# Designing a minibinder against a phosphopantetheine binding protein

A serine at the tip of a helix marks the site on our target, a phosphopantetheine binding protein from Myceligenerans. The binder is a helical protein of 63 residues. Every structure here, and every gain, loss or tie, is a computed estimate rather than a measurement.

Target: MTTHDVSKMDSTVTDDLAAAVGESWAEVLGVAPGTPGTFLSLGGHSIAANRLRSRLARLGVTVTLTDLFDDPSLEDLLHTLRGRADTATDDQDEVSR

Starting binder: MSITKSDIIVAFEWIILLKKQVRKNPRRVVRILRRELEIFTDPRFDEAKKEVRKLLKEIEAEA

Co-folded model of the target and the binder:
């Protein structure tokens, strides 16, 4: 029995995505991982917003400038992105049939 | 590292969003605008810098 196979079942993609988003967030903001706060309160600016949007797009995740300007926490952002992934999955299922 | 065309476009879009917040939270908008000036080191940001300076003057004139 491998101790972590459970995490690779149905929620592994979500956990891996959350970790990658969190890394991108911390890197573009210049803060340590897990630093509490919101995008603008942590020093977010136009270049950081564009870099985060670009990095997340490479992960297949769409973020808007308004999403970041609304000053989300990382948790708020992840919640928003999970809702979009569910919607995008539905669209992709129809397209990829 | 390298500044892209999309960085320039986003800078202007970001300034537009900040303009919409001036009435609600002018001190916060000033803080964020000054942050933009600090990161606008590449000459390709010269027009965005002009917009930021113009907005800062307008906010200061209302104070």
């Amino acid at each position: 029995m491998t101790t972590h196979d459970v995490s690779k079942m149905d929620s592994t993609v979500t956990d891996d995505l959350a970790a990658a988003v969190g890394e991108s967030w911390a890197e573009v903001l210049g803060v340590a991982p897990g630093t509490p706060g919101t995008f603008l309160s942590l020093g977010g600016h136009s270049i950081a917003a564009n870099r985060l949007r670009s990095r997340l797009a490479r992960l297949g995740v769409t973020v808007t400038l308004t999403d970041l300007f609304d000053d989300p926490s990382l948790e708020d952002l992840l919640h928003t992105l999970r809702g979009r992934a569910d919607t995008a999955t539905d669209d992709q299922d129809e397209v990829s049939r | 590292m390298s500044i892209t065309k999309s960085d320039i476009i986003v800078a202007f879009e970001w300034i537009i969003l900040l303009k919409k917040q001036v009435r609600k939270n002018p001190r916060r908008v000033v803080r964020i605008l000054r942050r933009e000036l600090e990161i606008f080191t590449d000459p390709r940001f010269d027009e965005a810098k002009k917009e930021v300076r113009k907005l800062l003057k307008e906010i200061e004139a209302e104070a």

That serine is the target's Ser46, flanked by His45 and Ile47. Nearby, the target offers polar Asn50, Arg51 and Arg53, and hydrophobic Leu40, Leu65 and Phe69. Mutations are always in the binder, and each mutant is compared with the parent, the best design so far.

## 1. L17E

The thing to know about L17E is that it weakens the predicted interaction. Leu17, on the binder's first helix, rests against the target's Leu65 and Phe69. Glutamate keeps only Phe69, and a salt bridge from binder Arg28 to target Asp71 also disappears. A charge probably suits this greasy patch poorly, so Leu17 stays.

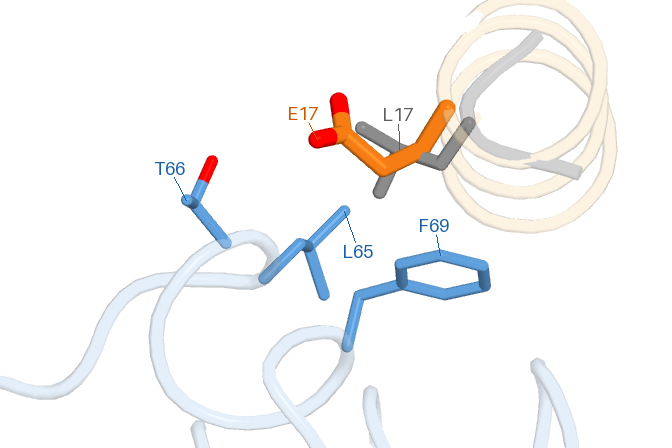
L17E beside the target's Leu65, Thr66 and Phe69, with the old side chain gray, the new one orange and target residues blue. These views use one predicted model apiece and draw its polar contacts as dashes; the text goes by what most predictions agree on, which may be fewer bonds.

## 2. A11I and L18V

With A11I and L18V in place, predicted binding stays level. Ala11 only grazes the target's Ser46, whereas isoleucine reaches its Ile47. Valine, like Leu18 before it, touches the target's Phe69. Both mutations keep the first helix hydrophobic, and neither is carried forward.

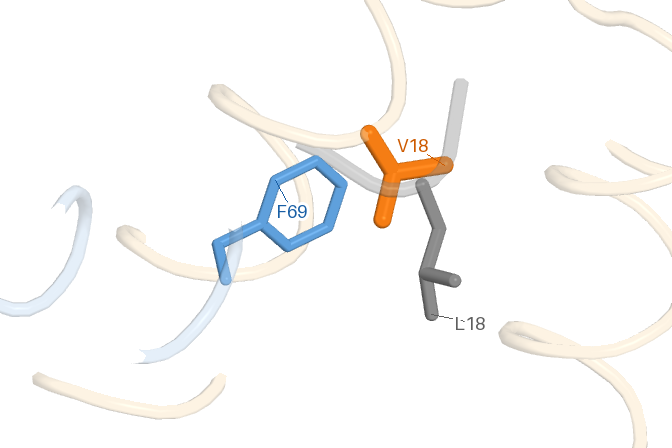
L18V beside the target's Phe69.

## 3. R35L

I'd call R35L neutral for predicted binding. Arg35, on the second helix, hydrogen-bonds to the backbone of the target's Leu40 and Gly44 and lies against Gly43 and His45. Leucine keeps the packing without the bonds, which suggests they add little net benefit. The parent stands.

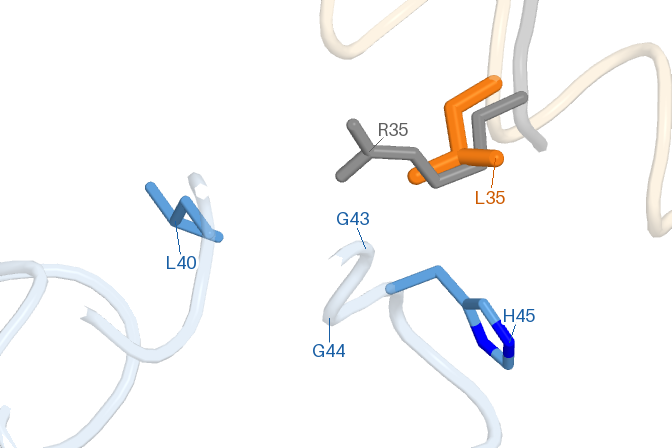
R35L beside the target's Leu40, Gly43, Gly44 and His45.

## 4. R35T

Incorporating R35T is not expected to alter affinity. Threonine gives up arginine's hydrogen bonds and the target's Gly43, touching only His45. Modest contact with this target loop apparently suffices, though the parent keeps Arg35.

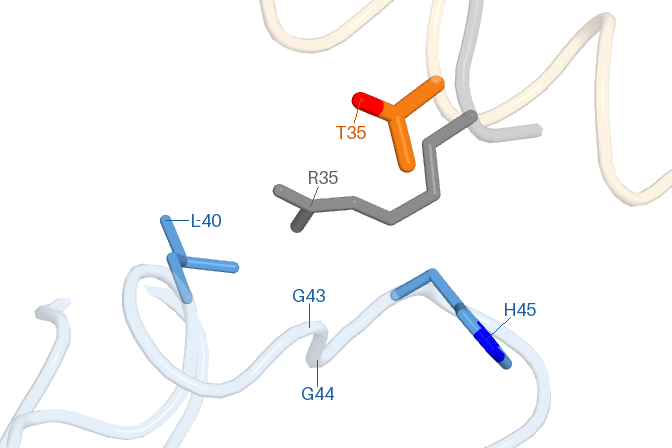
R35T near the target's Leu40, Gly43, Gly44 and His45.

## 5. I39V

Should I39V be made, predicted recognition of the target improves. Isoleucine and valine both meet the target's His45 and Ile47 from the second helix, so the contacts don't explain the gain. Perhaps one carbon fewer fits more comfortably. This mutant becomes the parent.

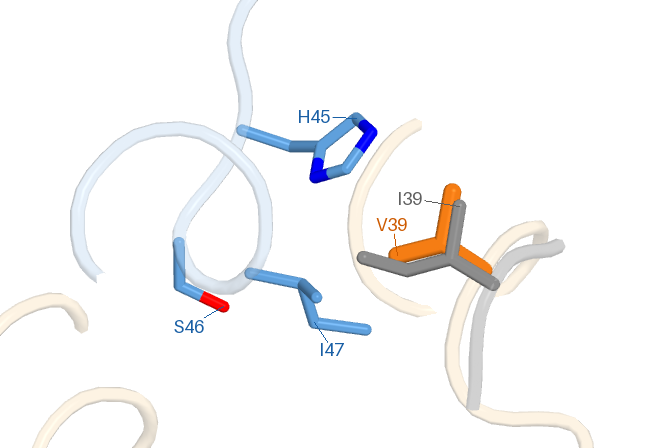
I39V beside the target's His45, Ser46 and Ile47.

## 6. V39A

The thing to know about V39A is that it leaves the predicted interaction much as it was. Alanine holds the target's His45 but loses Ile47, while binder Trp14 picks up target Leu68. The position seems to need little bulk. Val39 remains.

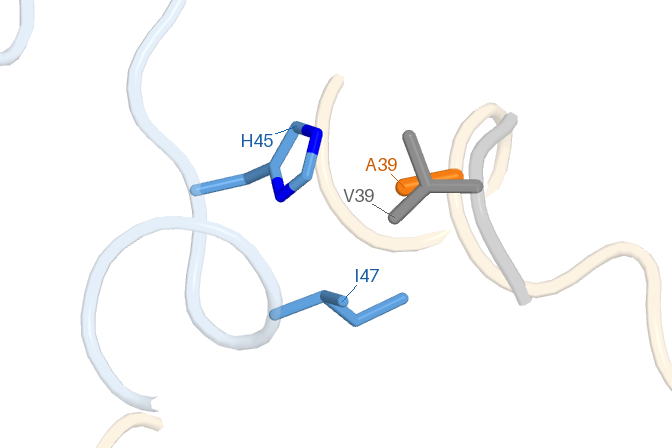
V39A beside the target's His45 and Ile47.

## 7. W14F

With W14F in place, predicted binding falls. From the first helix, Trp14 spans the target's Phe39, Leu40, His45, Ser46, Ala49 and Phe69. Phenylalanine reaches only Ser46 and Phe69. Its single ring likely leaves this broad surface underfilled, so tryptophan stays.

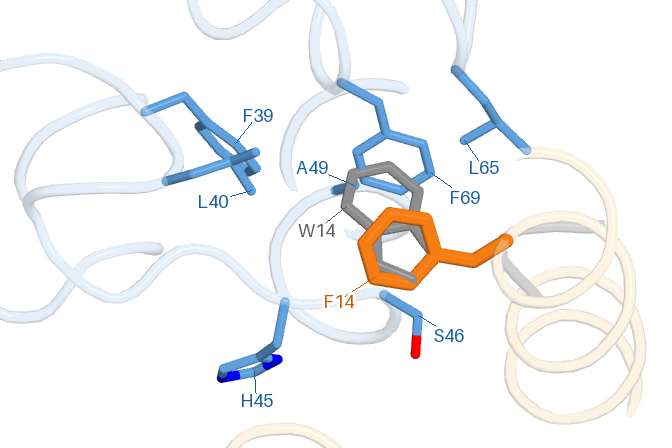
W14F among the target's Phe39, Leu40, His45, Ser46, Ala49, Leu65 and Phe69.

## 8. V10E and E36D

I'd call V10E with E36D a predicted loser for binding. Val10 touches the target's Ser46, Asn50 and Leu65; glutamate keeps Asn50 and trades the others for a salt bridge to Arg53. Asp36 preserves Glu36's hydrogen bonds to the target's Ser46 but no longer packs against it or His45. Lost packing may outweigh the new bridge, though neither mutation can be blamed alone. Both are dropped.

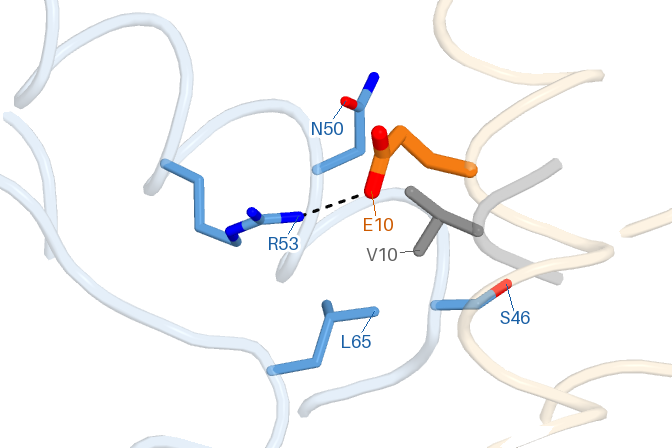
V10E beside the target's Ser46, Asn50, Arg53 and Leu65.

## 9. A11Y

Incorporating A11Y is expected to reduce affinity sharply. Tyrosine presses against the target's Ser46, which alanine only brushes, and other contacts appear too, so lost contact is no explanation. The ring may be too large for a space that accepted isoleucine. Ala11 stays.

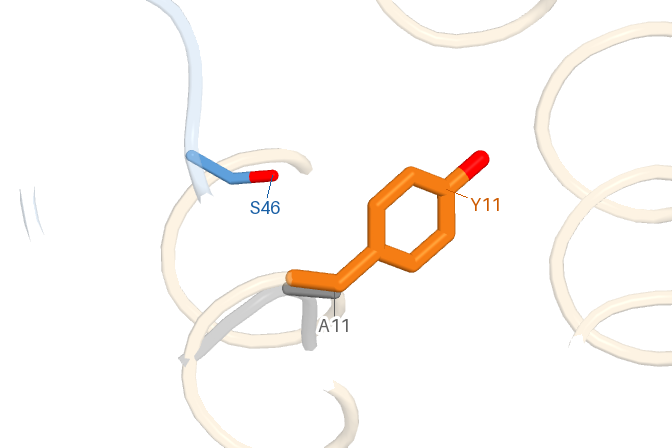
A11Y beside the target's Ser46.

## 10. V10T

Should V10T be made, predicted recognition improves. Threonine gives up valine's contact with the target's Ser46, still packs against Asn50 and Leu65, and adds hydrogen bonds to Asn50 and Arg53. Binder Glu13 also gains a salt bridge to that arginine. A valine-shaped side chain with a hydroxyl plausibly suits this border between polar and greasy surface. This mutant is the new parent.

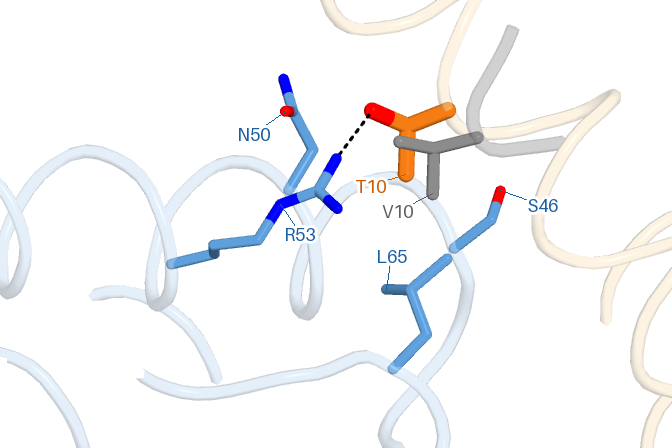
V10T beside the target's Ser46, Asn50, Arg53 and Leu65.

## 11. D7N

The thing to know about D7N is that it greatly weakens the predicted interaction. Asp7, early in the first helix, hydrogen-bonds to the target's Asn50 and forms a salt bridge with Arg51. Asparagine merely skims Asn50, and binder Ser2 loses its backbone hydrogen bond to Arg51 too. Since the shape hardly changes, the missing charge is the likely cause. Asp7 is retained.

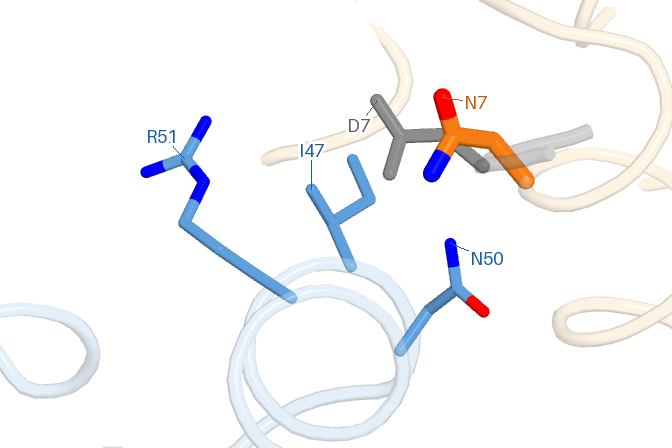
D7N near the target's Ile47, Asn50 and Arg51.

## 12. R35D

With R35D in place, predicted binding falls steeply. Aspartate keeps none of arginine's contacts with the target loop, and binder Asn25 and Arg28 lose packing against target Phe69. Leucine and threonine were tolerated, so the missing hydrogen bonds are an unlikely culprit. More probably, the loop's backbone carbonyls disfavor a negative charge. The parent stands.

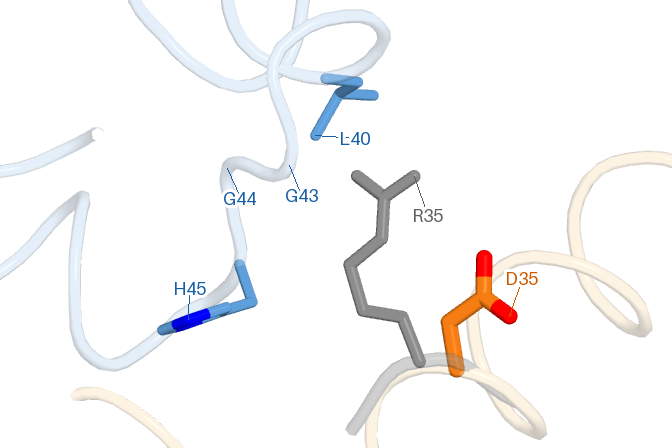
R35D near the target's Leu40, Gly43, Gly44 and His45.

## 13. R35I and E36K

I'd call R35I with E36K a heavy loser for predicted binding. The mutant has no reliable modelled placement, so its contacts cannot be read. Glu36 accepts hydrogen bonds from the backbone and side chain of the target's Ser46, which lysine cannot do. That makes E36K suspect, but R35I also removes arginine's bonds to the target loop and is not tested alone. Neither is kept.

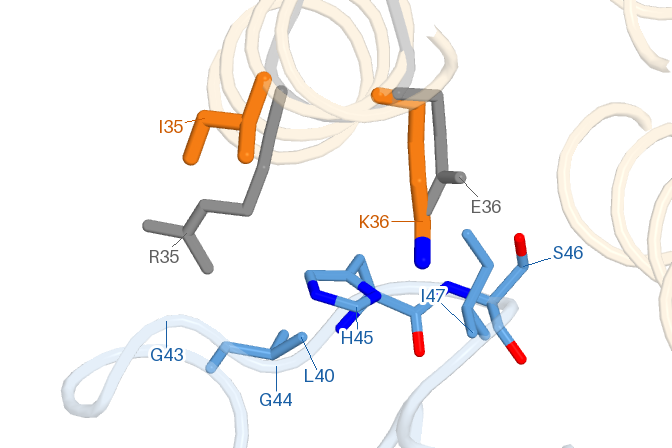
R35I and E36K, laid onto the parent's pose, near the target's Leu40, Gly43, Gly44, His45, Ser46 and Ile47.

## 14. I3A and I32Y

Incorporating I3A and I32Y is not expected to alter affinity. Ile3, in the binder's opening loop, brushes the target's Ile47 and Arg51; alanine makes no lasting contact. On the second helix, Tyr32 keeps Ile32's contacts with the target's Leu40 and Phe69, adds Phe39, and hydrogen-bonds to the backbone of Leu68 and Phe69. The effects could cancel, or both be small. The parent is unchanged.

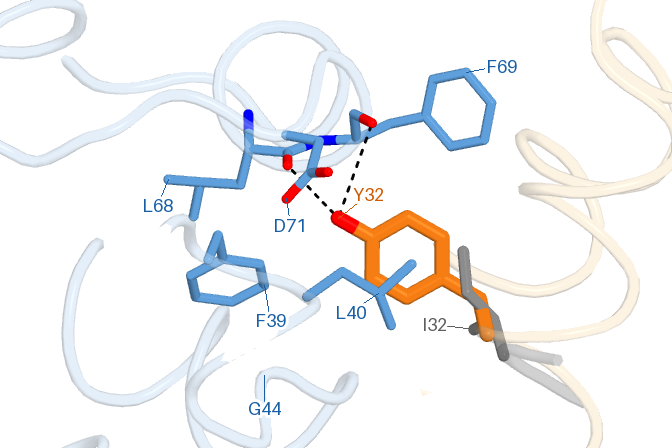
I32Y among the target's Phe39, Leu40, Gly44, Leu68, Phe69 and Asp71.

## 15. R28M

Should R28M be made, predicted recognition continues about as before. In this parent, Arg28 lies against the target's Leu40 and Phe69 and hydrogen-bonds to Phe69's backbone. Methionine loses all of this, but binder Trp14 spreads onto the target's Phe39, Leu40 and His45, perhaps compensating. Arg28 stays, though it looks dispensable.

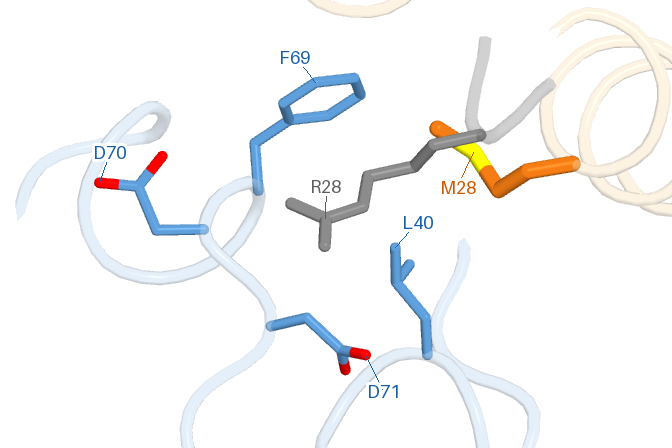
R28M near the target's Leu40, Phe69, Asp70 and Asp71.

## 16. R31N and F40L

The thing to know about R31N with F40L is that the pair strengthens the predicted interaction. Position 31 makes no steady target contact as either residue. In the loop after the second helix, binder Phe40 only grazes the target's Ser46, while leucine settles against Ile47. That hydrophobic contact is a plausible reason, but neither mutation is isolated. Both enter the parent.

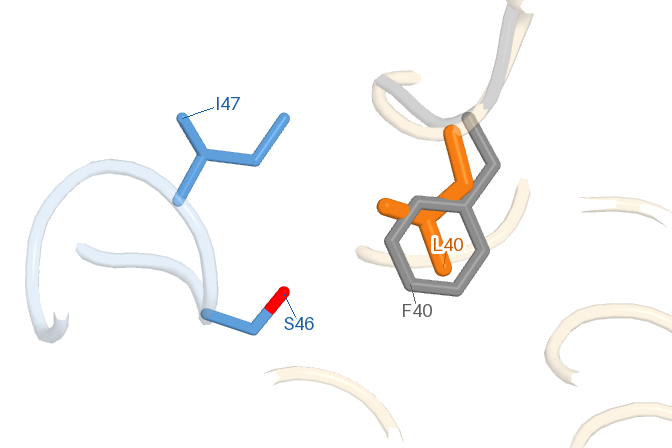
F40L beside the target's Ser46 and Ile47.

## 17. L17H and R35V

With L17H and R35V in place, predicted binding drops sharply. Histidine keeps the target's Leu65 but loses Phe69, as do binder Asn25 and Val29. Val35 loses arginine's hydrogen bonds and only skims the target's Gly44 and His45. A polar residue at 17 again accompanies a loss, but either mutation could be responsible. Both are discarded.

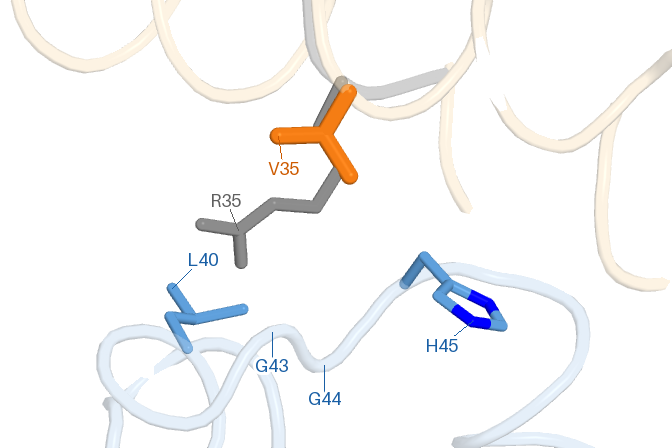
R35V near the target's Leu40, Gly43, Gly44 and His45.

## 18. A11R

I'd call A11R a major loser for predicted binding. Arginine, like alanine, scarcely contacts the target's Ser46, so the contacts offer no explanation. As with tyrosine, a large side chain may be hard to accommodate here. Ala11 stays.

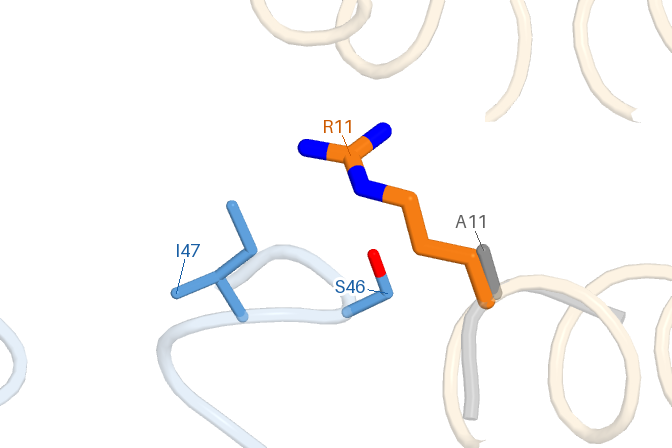
A11R near the target's Ser46 and Ile47, with the parent laid onto the mutant's pose.

## What this target wants

The best design carries V10T, R31N, I39V and F40L. It is predicted to bind far better than the start, with a confidently modelled interface.

Final binder: MSITKSDIITAFEWIILLKKQVRKNPRRVVNILRRELEVLTDPRFDEAKKEVRKLLKEIEAEA

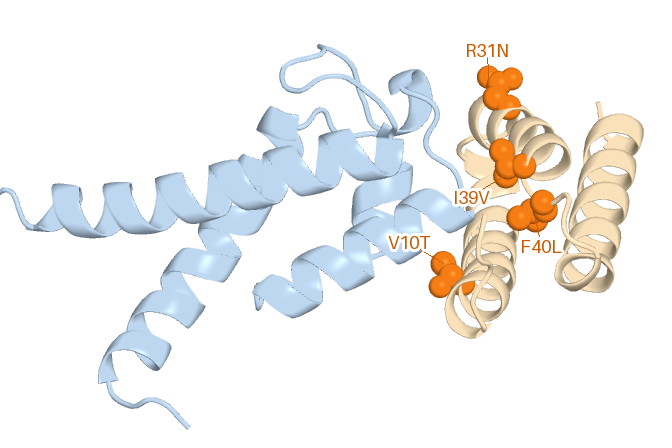
The final complex, with the target pale blue, the binder pale orange and side chains that differ from the start as orange spheres.

On the target's polar patch of Asn50, Arg51 and Arg53, the predictions favor a negative charge at binder position 7 and a small hydroxyl-bearing residue at 10. Over the target's Leu65 and Phe69, they favor tryptophan's broad ring at 14 and hydrophobic leucine at 17.

Around the target's His45, Ser46 and Ile47, the favored binder has Glu36 accepting hydrogen bonds, a small hydrophobic residue at 39 and leucine at 40, although 36 and 40 are only tested alongside other mutations. Binder positions 28 and 35 are more forgiving than their hydrogen bonds suggest.

The predictions argue against neutralizing Asp7, shrinking Trp14, placing a negative charge at 17 or 35, and putting side chains as large as tyrosine or arginine at 11.